# A nanobody against a GyrI-like protein from Bacilli

## The covered surface

The nanobody covered a surface of helices, strands and loops on its target, a GyrI-like domain-containing protein from Bacilli. Aromatic and aliphatic side chains lay there among polar ones, and the binder reached them mainly through its long CDR3 loop, with help from CDR1, CDR2 and the framework.

Target sequence: MEVRIEEKDAFNIVGVTKRVPIRFEGLNAEIIELAQSITASQHDTMNCLNDLYPHQVVNASFDFDDTRFEGKGELTHMIGFITAKDNPTDELKQLHVESGTWAVFPSTGPFPQTLQDIWGMIYAEWLPESDYIVTAGPEISFTQNNNSEIKYSEIWLPVKKK

Starting nanobody: QVQLQESGGGLVQPGGSLRLSCSASGSIRIIDAMGWYRQALGKQRELVANILSDGNTKYIDSVKGRFTISRDNAKNMVYLQMNSLKPEDTAVYFCNAIELMTGRGIIFDEYWGQGTQVTVSS

Folding the sequences together gives this model.
């Protein structure tokens, strides 16, 4: 499993949010509803906020309930763009992310199974043996839409040294 | 990559019917949501109907009772039966698919077809 430790300046994520149940299995209709709620106006605005890498939509999860690792409770899910700009409209939400240290997990493989496996290995294997702990920032992921069967993805985990 | 292929569009008289089909290739799993959007000339694209892998459906009000969405999960096919067609149904119809996997993280991607023209003659 490949990992990079990166220092990132502060940034915003601007997009749409929904409080959704935490589910390890089964259909999460609430996230599908969030994605389908994005209007053409919202989409156009978010695409103007593509000034920072990865220059595409990302998934971000934050404000996890304490029961997260039991697969219970809720989290806030966000579909949005990473930007240095402020949110220009009251149709969208902004999450400000402070400068800090990130563990970045790049992968190339079949979507979505490769990402599911990496998420499991991060918490079961990498994090316990690392010099790092997870901080309160959002957990971010994205997948590049390039080759049809094999996709490049990144998982960003906010961390600090023990 | 999921690739979507639409078929079944065309020219029809008011009151007529069309059946749209969309196939999703490039996924070995049941796609979590499939649906249809439409975009009339000079207008924003709008959701028409969607169907989830559990069979749950939603429709916009203007098509309720006239359009029926269905899917074949084993083949990742979605269908839109359009009855009692009206001139205001004239649009390009786009197939849409959403892959969603939950677990310790949330994994989401969305796919669009190229569209198929439906024209209801006045």
């Amino acid at each position: 499993m490949e990992v990079r430790i990166e220092e990132k300046d502060a940034f915003n994520i601007v997009g749409v949010t929904k409080r959704v149940p935490i589910r390890f299995e089964g259909l999460n209709a609430e996230i599908i509803e969030l994605a389908q709620s994005i209007t053409a106006s919202q989409h156009d605005t978010m695409n103007c906020l593509n000034d920072l890498y990865p220059h595409q939509v990302v998934n971000a999860s934050f404000d996890f309930d304490d029961t997260r690792f039991e697969g219970k409770g809720e989290l806030t899910h966000m579909i949005g763009f990473i930007t240095a700009k402020d949110n220009p409209t009251d149709e969208l939400k902004q999450l400000h992310v402070e400068s800090g240290t990130w563990a970045v997990f790049p992968s190339t493989g079949p979507f979505p199974q490769t990402l599911q496996d990496i998420w499991g290995m991060i918490y079961a294997e990498w994090l316990p043996e690392s010099d790092y702990i997870v901080t309160a920032g959002p957990e971010i992921s994205f997948t590049q839409n390039n080759n049809s069967e094999i996709k490049y993805s990144e998982i960003w985990l906010p961390v600090k040294k023990k | 990559q999921v690739q979507l292929q639409e078929s079944g569009g065309g020219l029809v008289q008011p009151g007529g019917s069309l059946r749209l089909s969309c196939s999703a290739s490039g996924s070995i799993r049941i796609i979590d949501a499939m649906g249809w959007y439409r975009q009339a000339l000079g207008k924003q694209r709008e959701l028409v109907a969607n169907i989830l892998s559990d069979g749950n459906t939603k429709y916009i009000d203007s098509v309720k009772g006239r359009f029926t969405i269905s899917r074949d999960n084993a083949k990742n096919m979605v269908y839109l039966q359009m009855n009692s067609l009206k001139p205001e149904d004239t649009a390009v119809y786009f197939c849409n698919a959403i892959e969603l996997m939950t677990g310790r993280g949330i994994i989401f991607d969305e796919y669009w077809g190229q569209g198929t023209q439906v024209t209801v003659s006045s």

All structures and effects on binding described here were predicted by computation, and none was measured. Residues were numbered sequentially along each chain, without an antibody numbering scheme. Each trial made one or more swaps in the parent sequence, meaning the best design up to that point, and was compared with it.

## CDR3 and CDR1 against the helices

Trial 1 swapped the binder's phenylalanine 108 to tyrosine. This CDR3 ring had rested against Ala35 in a target helix. Predicted affinity stayed about the same, and the parent sequence was kept. Tyrosine retained Ala35 and also reached the target's Asn59, so the added hydroxyl seemed to fit without offering much.

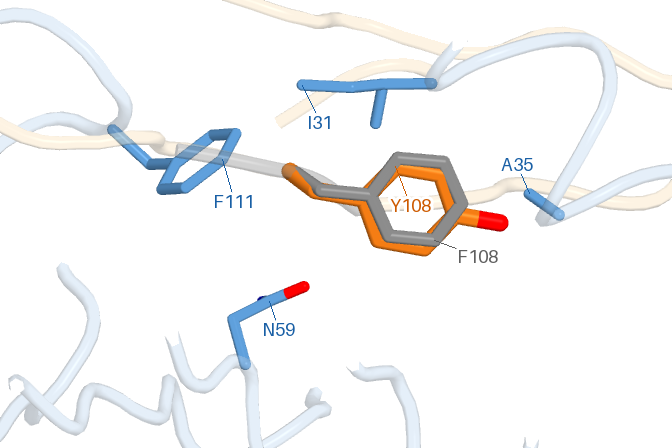
Phenylalanine 108 to tyrosine near target Ala35 and Asn59, with the old side chain gray, the new one orange and the target's residues blue. Dashes in these pictures mark polar contacts in a single prediction; the text goes by what most predictions agree on, which may be fewer bonds.

Trial 2 combined arginine 29 to tryptophan in CDR1 with phenylalanine 108 to threonine. The arginine had touched the target's Pro112, and the phenylalanine its Ala35. The variant was predicted to bind far more weakly and was dropped. It could not be placed reliably on the target, which left no contacts to interpret and no way to divide the loss between the swaps.

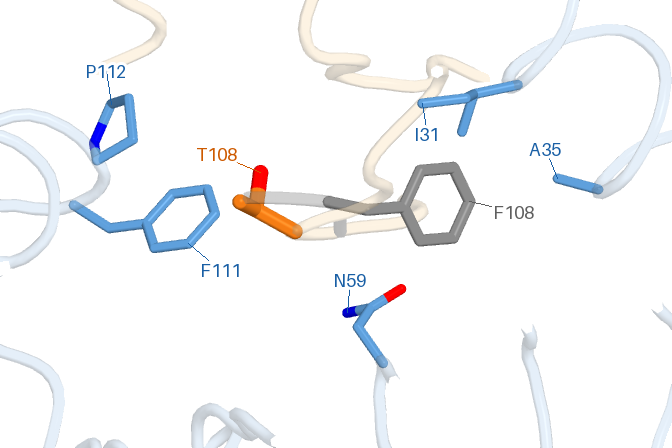
Phenylalanine 108 to threonine, with the variant laid onto the earlier design's pose near target Ile31, Ala35 and Asn59.

Trial 3 changed glycine 105 to isoleucine, at a point where CDR3 only grazed the target's Trp119. This was expected to reduce affinity, so glycine stayed. The model gave no trustworthy binding position. A branched side chain may have lacked room, or the loop may have needed backbone angles that glycine adopts most easily.

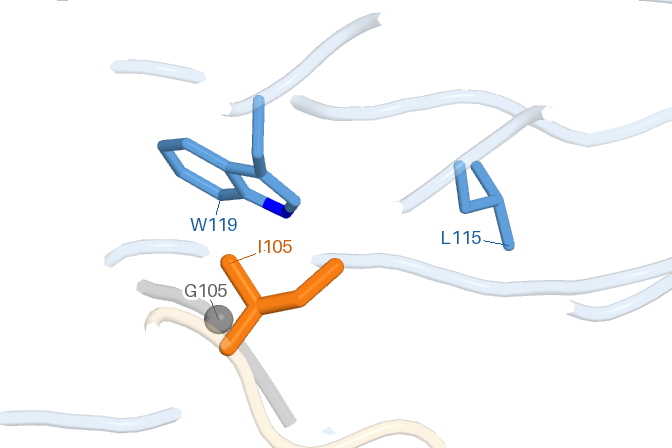
Glycine 105 to isoleucine beside target Leu115 and Trp119.

Trial 4 took the same glycine 105, with its faint contact to Trp119, to proline. Weaker binding was predicted, and the swap was not kept. Again the placement was uncertain. Proline restricts the backbone and removes its amide hydrogen, either of which could have disturbed the loop.

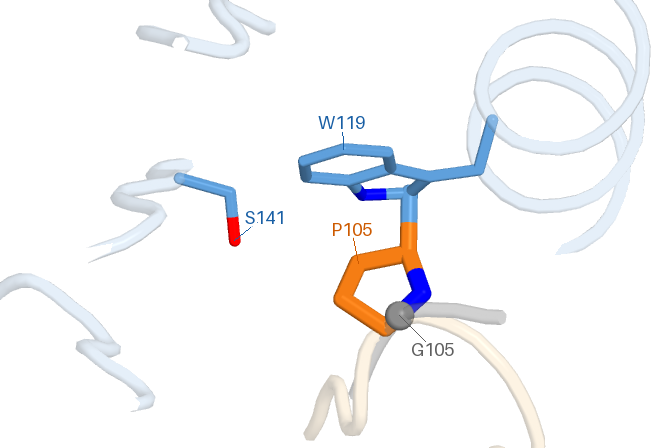
Glycine 105 to proline, shown with target Trp119 and Ser141.

## Around Gln36, Trp119 and Asn59

Trial 5 paired asparagine 50 to proline in CDR2 with phenylalanine 108 to threonine. The asparagine had lain against the target's Gln36 and hydrogen-bonded to it, while the phenylalanine had touched Ala35. This design was predicted to bind much more tightly and became the parent sequence.

Pro50 only brushed Gln36, and Thr108 made a backbone hydrogen bond to the target's Asn59. The binder's Met101 gained contact with Phe111, and its Ile107 with Asn59 and Ser141. Meanwhile Ile98 lost the target's Ile32, Ile107 lost Leu115, and Thr102 lost its hydrogen bond to the backbone of Arg23. CDR3 appeared to have resettled toward the target's strands, though neither swap could be credited alone. The result did show that Thr108, also present in trial 2, could be accommodated.

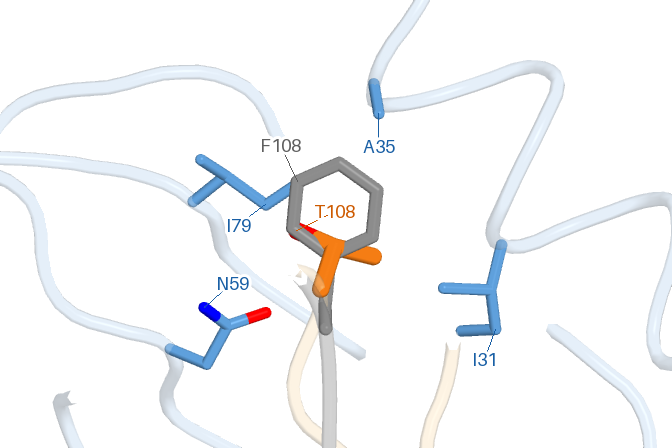
Phenylalanine 108 to threonine among target Ile31, Ala35, Asn59 and Ile79.

In trial 6, CDR3's arginine 104 was changed to tyrosine. The arginine had lain against the target's Phe69, Trp119 and Tyr123, with a backbone hydrogen bond to Arg68. The swap was expected to enhance affinity and was carried forward. Tyrosine preserved those interactions and added Phe24 and Gly120, although the binder's Ile107 lost touch with Thr143. A neutral ring probably suited this aromatic patch better than a flexible, charged chain that is costly to remove from water.

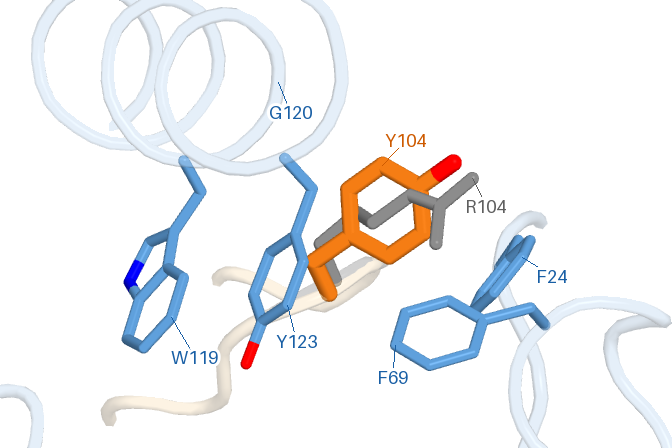
Arginine 104 to tyrosine among target Phe24, Phe69, Trp119 and Tyr123.

Trial 7 swapped isoleucine 107 to aspartate. By then, this CDR3 isoleucine touched the target's Asn59, Phe111, Leu115 and Ser141. Tighter binding was predicted, and the variant became the parent sequence. Aspartate stayed against Asn59, Phe111 and Leu115 and formed hydrogen bonds to Asn59 and Ser141, while the binder's Ile98 regained Ile32. The likely benefit was a partner for polar strand residues that an isoleucine side chain could cover but not hydrogen-bond to.

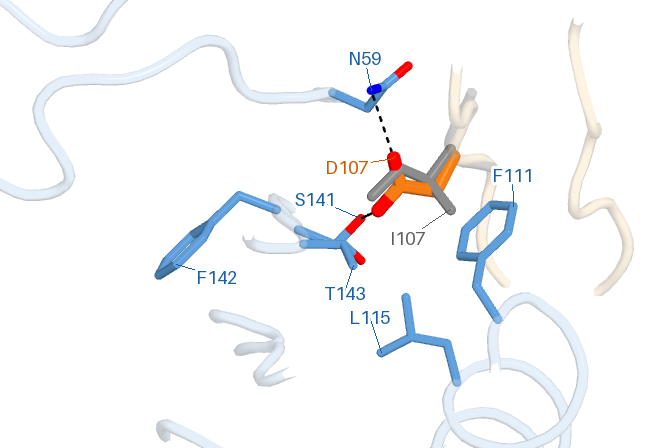
Isoleucine 107 to aspartate near target Asn59, Phe111, Leu115 and Ser141.

## CDR2 and the flanks of CDR3

Trial 8 changed proline 50 to leucine, where the proline had made only light contact with the target's Gln36. The leucine variant was predicted to bind more weakly and was set aside. Leucine made fuller contact with Gln36, but the binder's framework residue Leu47 lost its own contact there. The larger side chain may have displaced a neighbor, or the binder may have benefited from proline's rigidity.

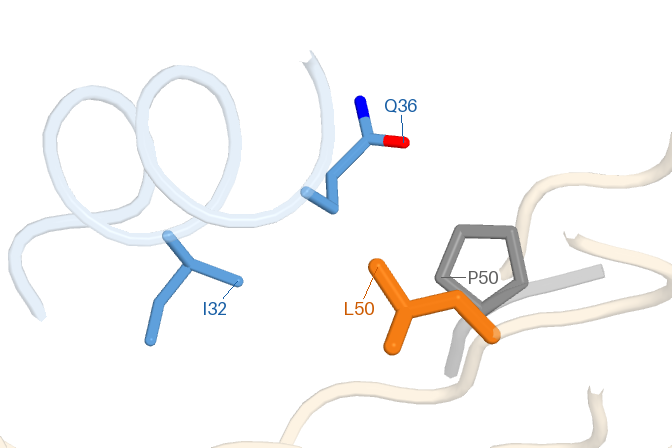
Proline 50 to leucine beside target Ile32 and Gln36.

Trial 9 lengthened aspartate 54 to glutamate, at a CDR2 position touching the target's Leu27. No real change in affinity was predicted, so aspartate remained. Glutamate kept the Leu27 contact, and the binder's Leu52 lost Ala29. With the same charge and the same partner, the extra methylene apparently mattered little.

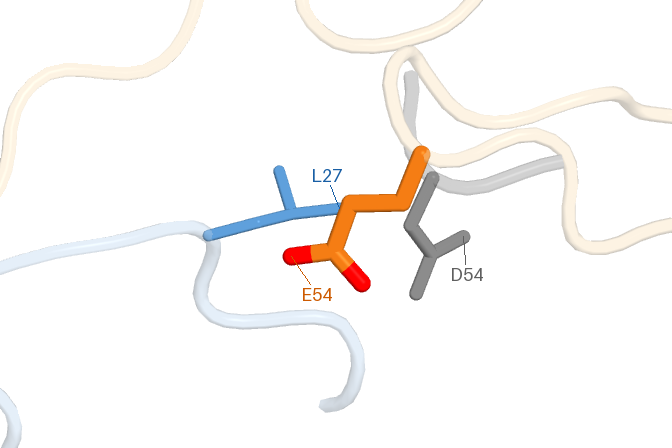
Aspartate 54 to glutamate next to target Leu27.

Trial 10 swapped aspartate 107 to threonine. The aspartate had hydrogen-bonded to the target's Asn59 and Ser141 and lain against Phe111 and Leu115. The variant was expected to bind about as tightly as the parent sequence, which stayed in place. Threonine gave up Asn59 but kept the Ser141 hydrogen bond and both nonpolar contacts, and the binder's Ile106 added a backbone hydrogen bond to Ser141. Together with trial 7, this suggested that the position needed a small hydrogen-bonding group more than a negative charge.

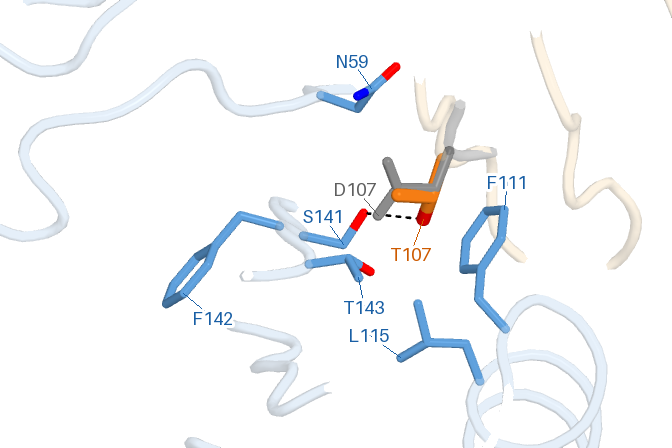
Aspartate 107 to threonine near target Asn59, Phe111, Leu115 and Ser141.

Trial 11 changed isoleucine 98 to asparagine near the start of CDR3, where isoleucine had rested on the target's Ile32 and Gln36. The swap was expected to reduce affinity and was discarded. Asparagine only skimmed Ile32, Ala35 and Gln36, and the binder's Tyr111 lost its hydrogen bond to Lys151. A polar amide was probably a poor substitute for a branched hydrocarbon on this helix face.

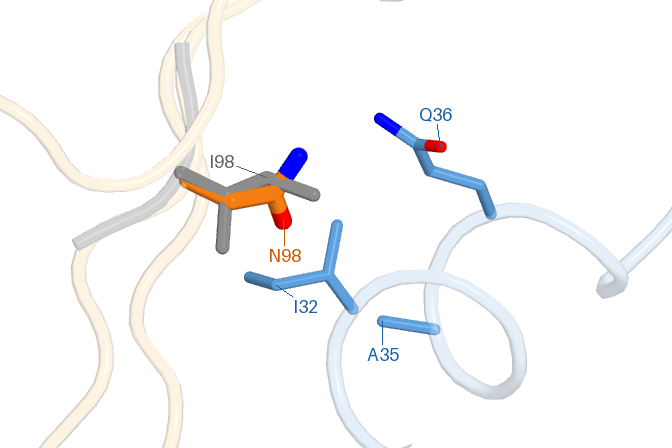
Isoleucine 98 to asparagine facing target Ile32, Ala35 and Gln36.

## The CDR3 tip and the aromatic patch

Trial 12 took tyrosine 104 to proline. The tyrosine had touched the target's Phe24, Phe69, Trp119, Gly120 and Tyr123, with a backbone hydrogen bond to Arg68. Predicted binding was essentially unchanged, and tyrosine was retained. Proline lost Phe69 and Gly120 but still met Phe24, Trp119 and Tyr123 and kept the backbone bond. An aromatic side chain therefore seemed dispensable if a compact nonpolar ring covered the core of the patch.

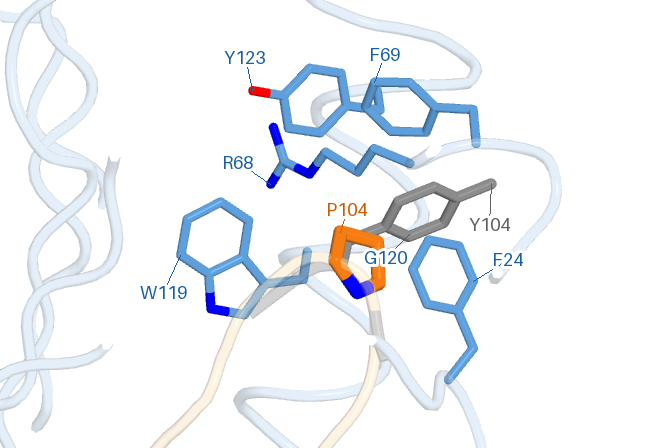
Tyrosine 104 to proline among target Phe24, Arg68, Trp119 and Tyr123.

Trial 13 made two CDR3 swaps, glutamate 99 to glutamine and tyrosine 104 to glycine. The glutamate had touched the target's Phe111, and the tyrosine had covered the aromatic patch. The pair was predicted to bind more weakly and was not adopted.

Glutamine still touched Phe111, whereas glycine kept only the backbone bond to Arg68. Elsewhere, the binder's Asp32 replaced its Asp54 against Leu27, Ile98 lost Ile32, and Asp107 shifted from Asn59 toward Ser141 and Phe142. Uncovering the patch was a plausible cause, but the trial did not separate the two swaps.

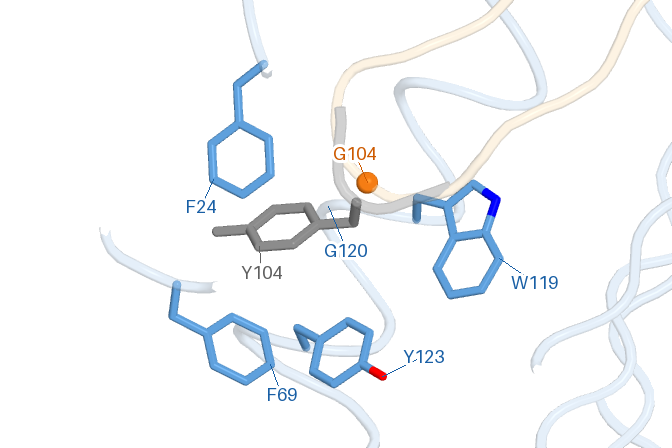
Tyrosine 104 to glycine, shown with target Phe24, Phe69, Trp119 and Tyr123.

Trial 14 changed tyrosine 104 to serine alone, again replacing the ring that spanned Phe24, Phe69, Trp119 and Tyr123. This was expected to reduce affinity, and tyrosine stayed. Serine held the backbone bond to Arg68 but otherwise touched only Trp119. Because every residue tried here made that bond, the differences probably came from how well each supplied uncharged, nonpolar surface to the patch.

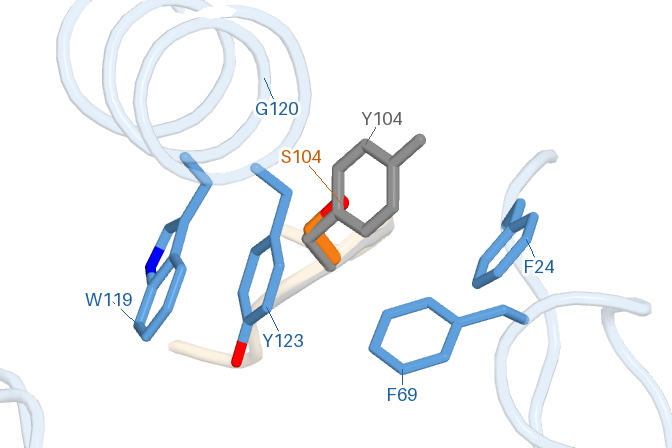
Tyrosine 104 to serine, shown with target Phe24, Phe69, Trp119 and Tyr123.

Trial 15 combined serine 53 to aspartate in CDR2 with glycine 105 to proline. The serine had been in marginal contact with the target's Leu27, and the glycine with Trp119. Much weaker binding was predicted, and both swaps were dropped. No dependable arrangement of the complex emerged. Trial 4 cast suspicion on the proline, but the aspartate's share remained unknown.

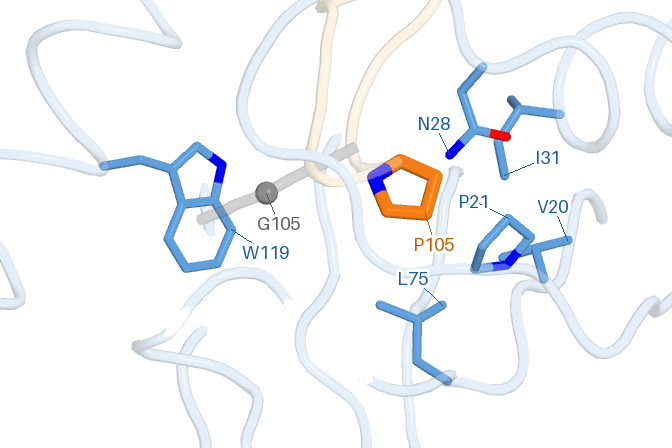
Glycine 105 to proline, with the variant laid onto the earlier design's pose near target Asn28, Ile31, Leu75 and Trp119.

Trial 16 made glycine 105 to proline by itself in the current parent sequence, where the glycine still just grazed Trp119. The swap was expected to reduce affinity sharply and was rejected. Proline pressed against Trp119, but the binder's Tyr104 lost its backbone bond to Arg68 and Ile98 lost Ile32. Glycine's value probably lay in letting the loop position its neighbors, which would also fit the isoleucine result in trial 3.

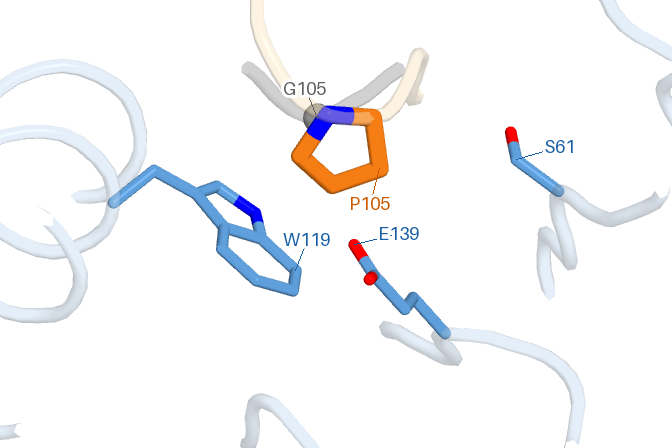
Glycine 105 to proline near target Ser61, Trp119 and Glu139.

## The loops bearing Leu27 and Phe111

Trial 17 swapped the binder's aspartate 32 to phenylalanine. This CDR1 residue had lightly touched the target's Leu27 and Ile32. The variant was predicted to bind far more weakly, so aspartate was kept. Phenylalanine lay against Gly26 and Leu27, and the binder's Arg29 gained a hydrogen bond to the backbone of Phe111. These added contacts did not explain the loss.

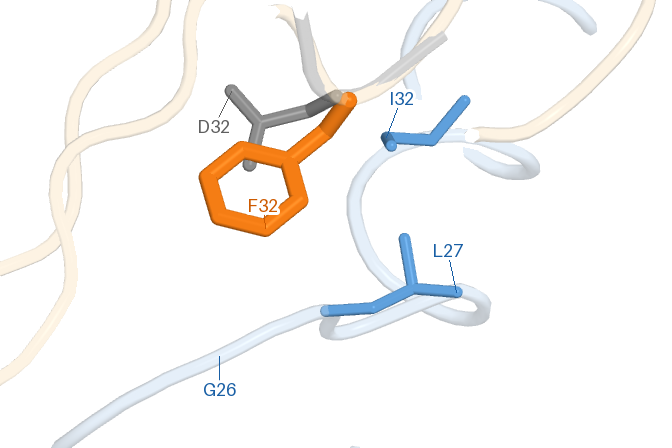
Aspartate 32 to phenylalanine beside target Gly26, Leu27 and Ile32.

Trial 18 changed aspartate 109 to tryptophan in CDR3. The aspartate had touched the target's Phe111 and formed a salt bridge with Lys151. Affinity was predicted to hold about level, and the parent sequence stood. Tryptophan spread across Phe111, Thr143, Asn145 and Lys151 without the salt bridge. The binder's Arg29 lost Pro112, Met101 lost Phe111, and Asp107 lost Leu115, so the broader contact may simply have offset what was given up.

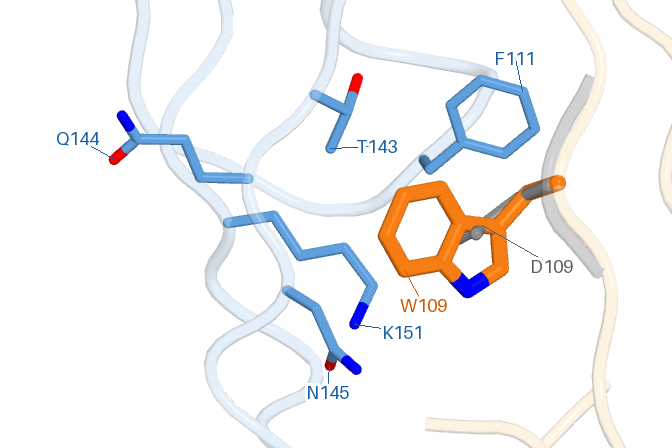
Aspartate 109 to tryptophan near target Phe111, Thr143, Asn145 and Lys151.

## The whole interface

The best design overall came from trial 7. It carried asparagine 50 to proline, arginine 104 to tyrosine, isoleucine 107 to aspartate and phenylalanine 108 to threonine. It was predicted to bind much more tightly than the starting nanobody, and its interface was modelled with confidence.

Final nanobody: QVQLQESGGGLVQPGGSLRLSCSASGSIRIIDAMGWYRQALGKQRELVAPILSDGNTKYIDSVKGRFTISRDNAKNMVYLQMNSLKPEDTAVYFCNAIELMTGYGIDTDEYWGQGTQVTVSS

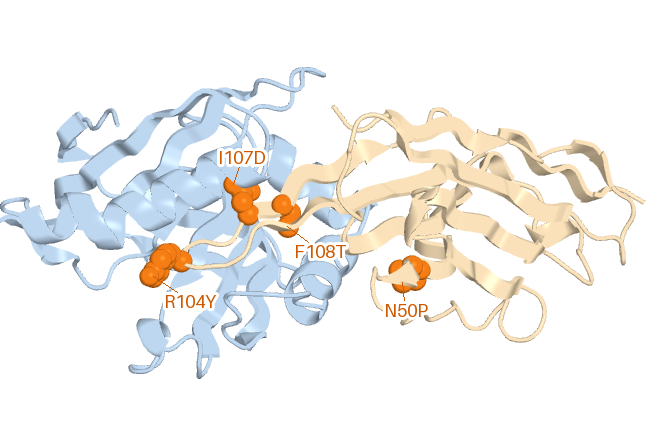
The whole final complex, with the target pale blue, the binder pale orange and the side chains that differ from the start as orange spheres.

## What the target wanted from a binder

The predictions favored an interface carried mainly by CDR3. Binder position 104 did best with an uncharged ring, tyrosine or proline, against the target's Phe24, Trp119 and Tyr123. Position 107 favored a small polar residue, aspartate or threonine, that could hydrogen-bond to Ser141. At position 98, hydrophobic isoleucine was preferred over asparagine against Ile32 and Gln36. The binder's Leu100, Met101 and Ile106 supplied further nonpolar contact, though they were never varied.

Pro50 and Thr108 were favored as a pair. Position 109 accepted either a salt bridge to Lys151 or a broad aromatic contact, and position 54 accepted either acidic residue.

Above all, the predictions argued for keeping glycine at binder position 105. They also argued against serine, and probably glycine, at 104, leucine at 50 and phenylalanine at 32, and left tryptophan at 29 and aspartate at 53 under suspicion. Extra contact alone did not bring tighter predicted binding. The favored designs matched nonpolar side chains to the helices and aromatic patch, offered hydrogen bonds to the polar strand residues, and left CDR3 free to reach both.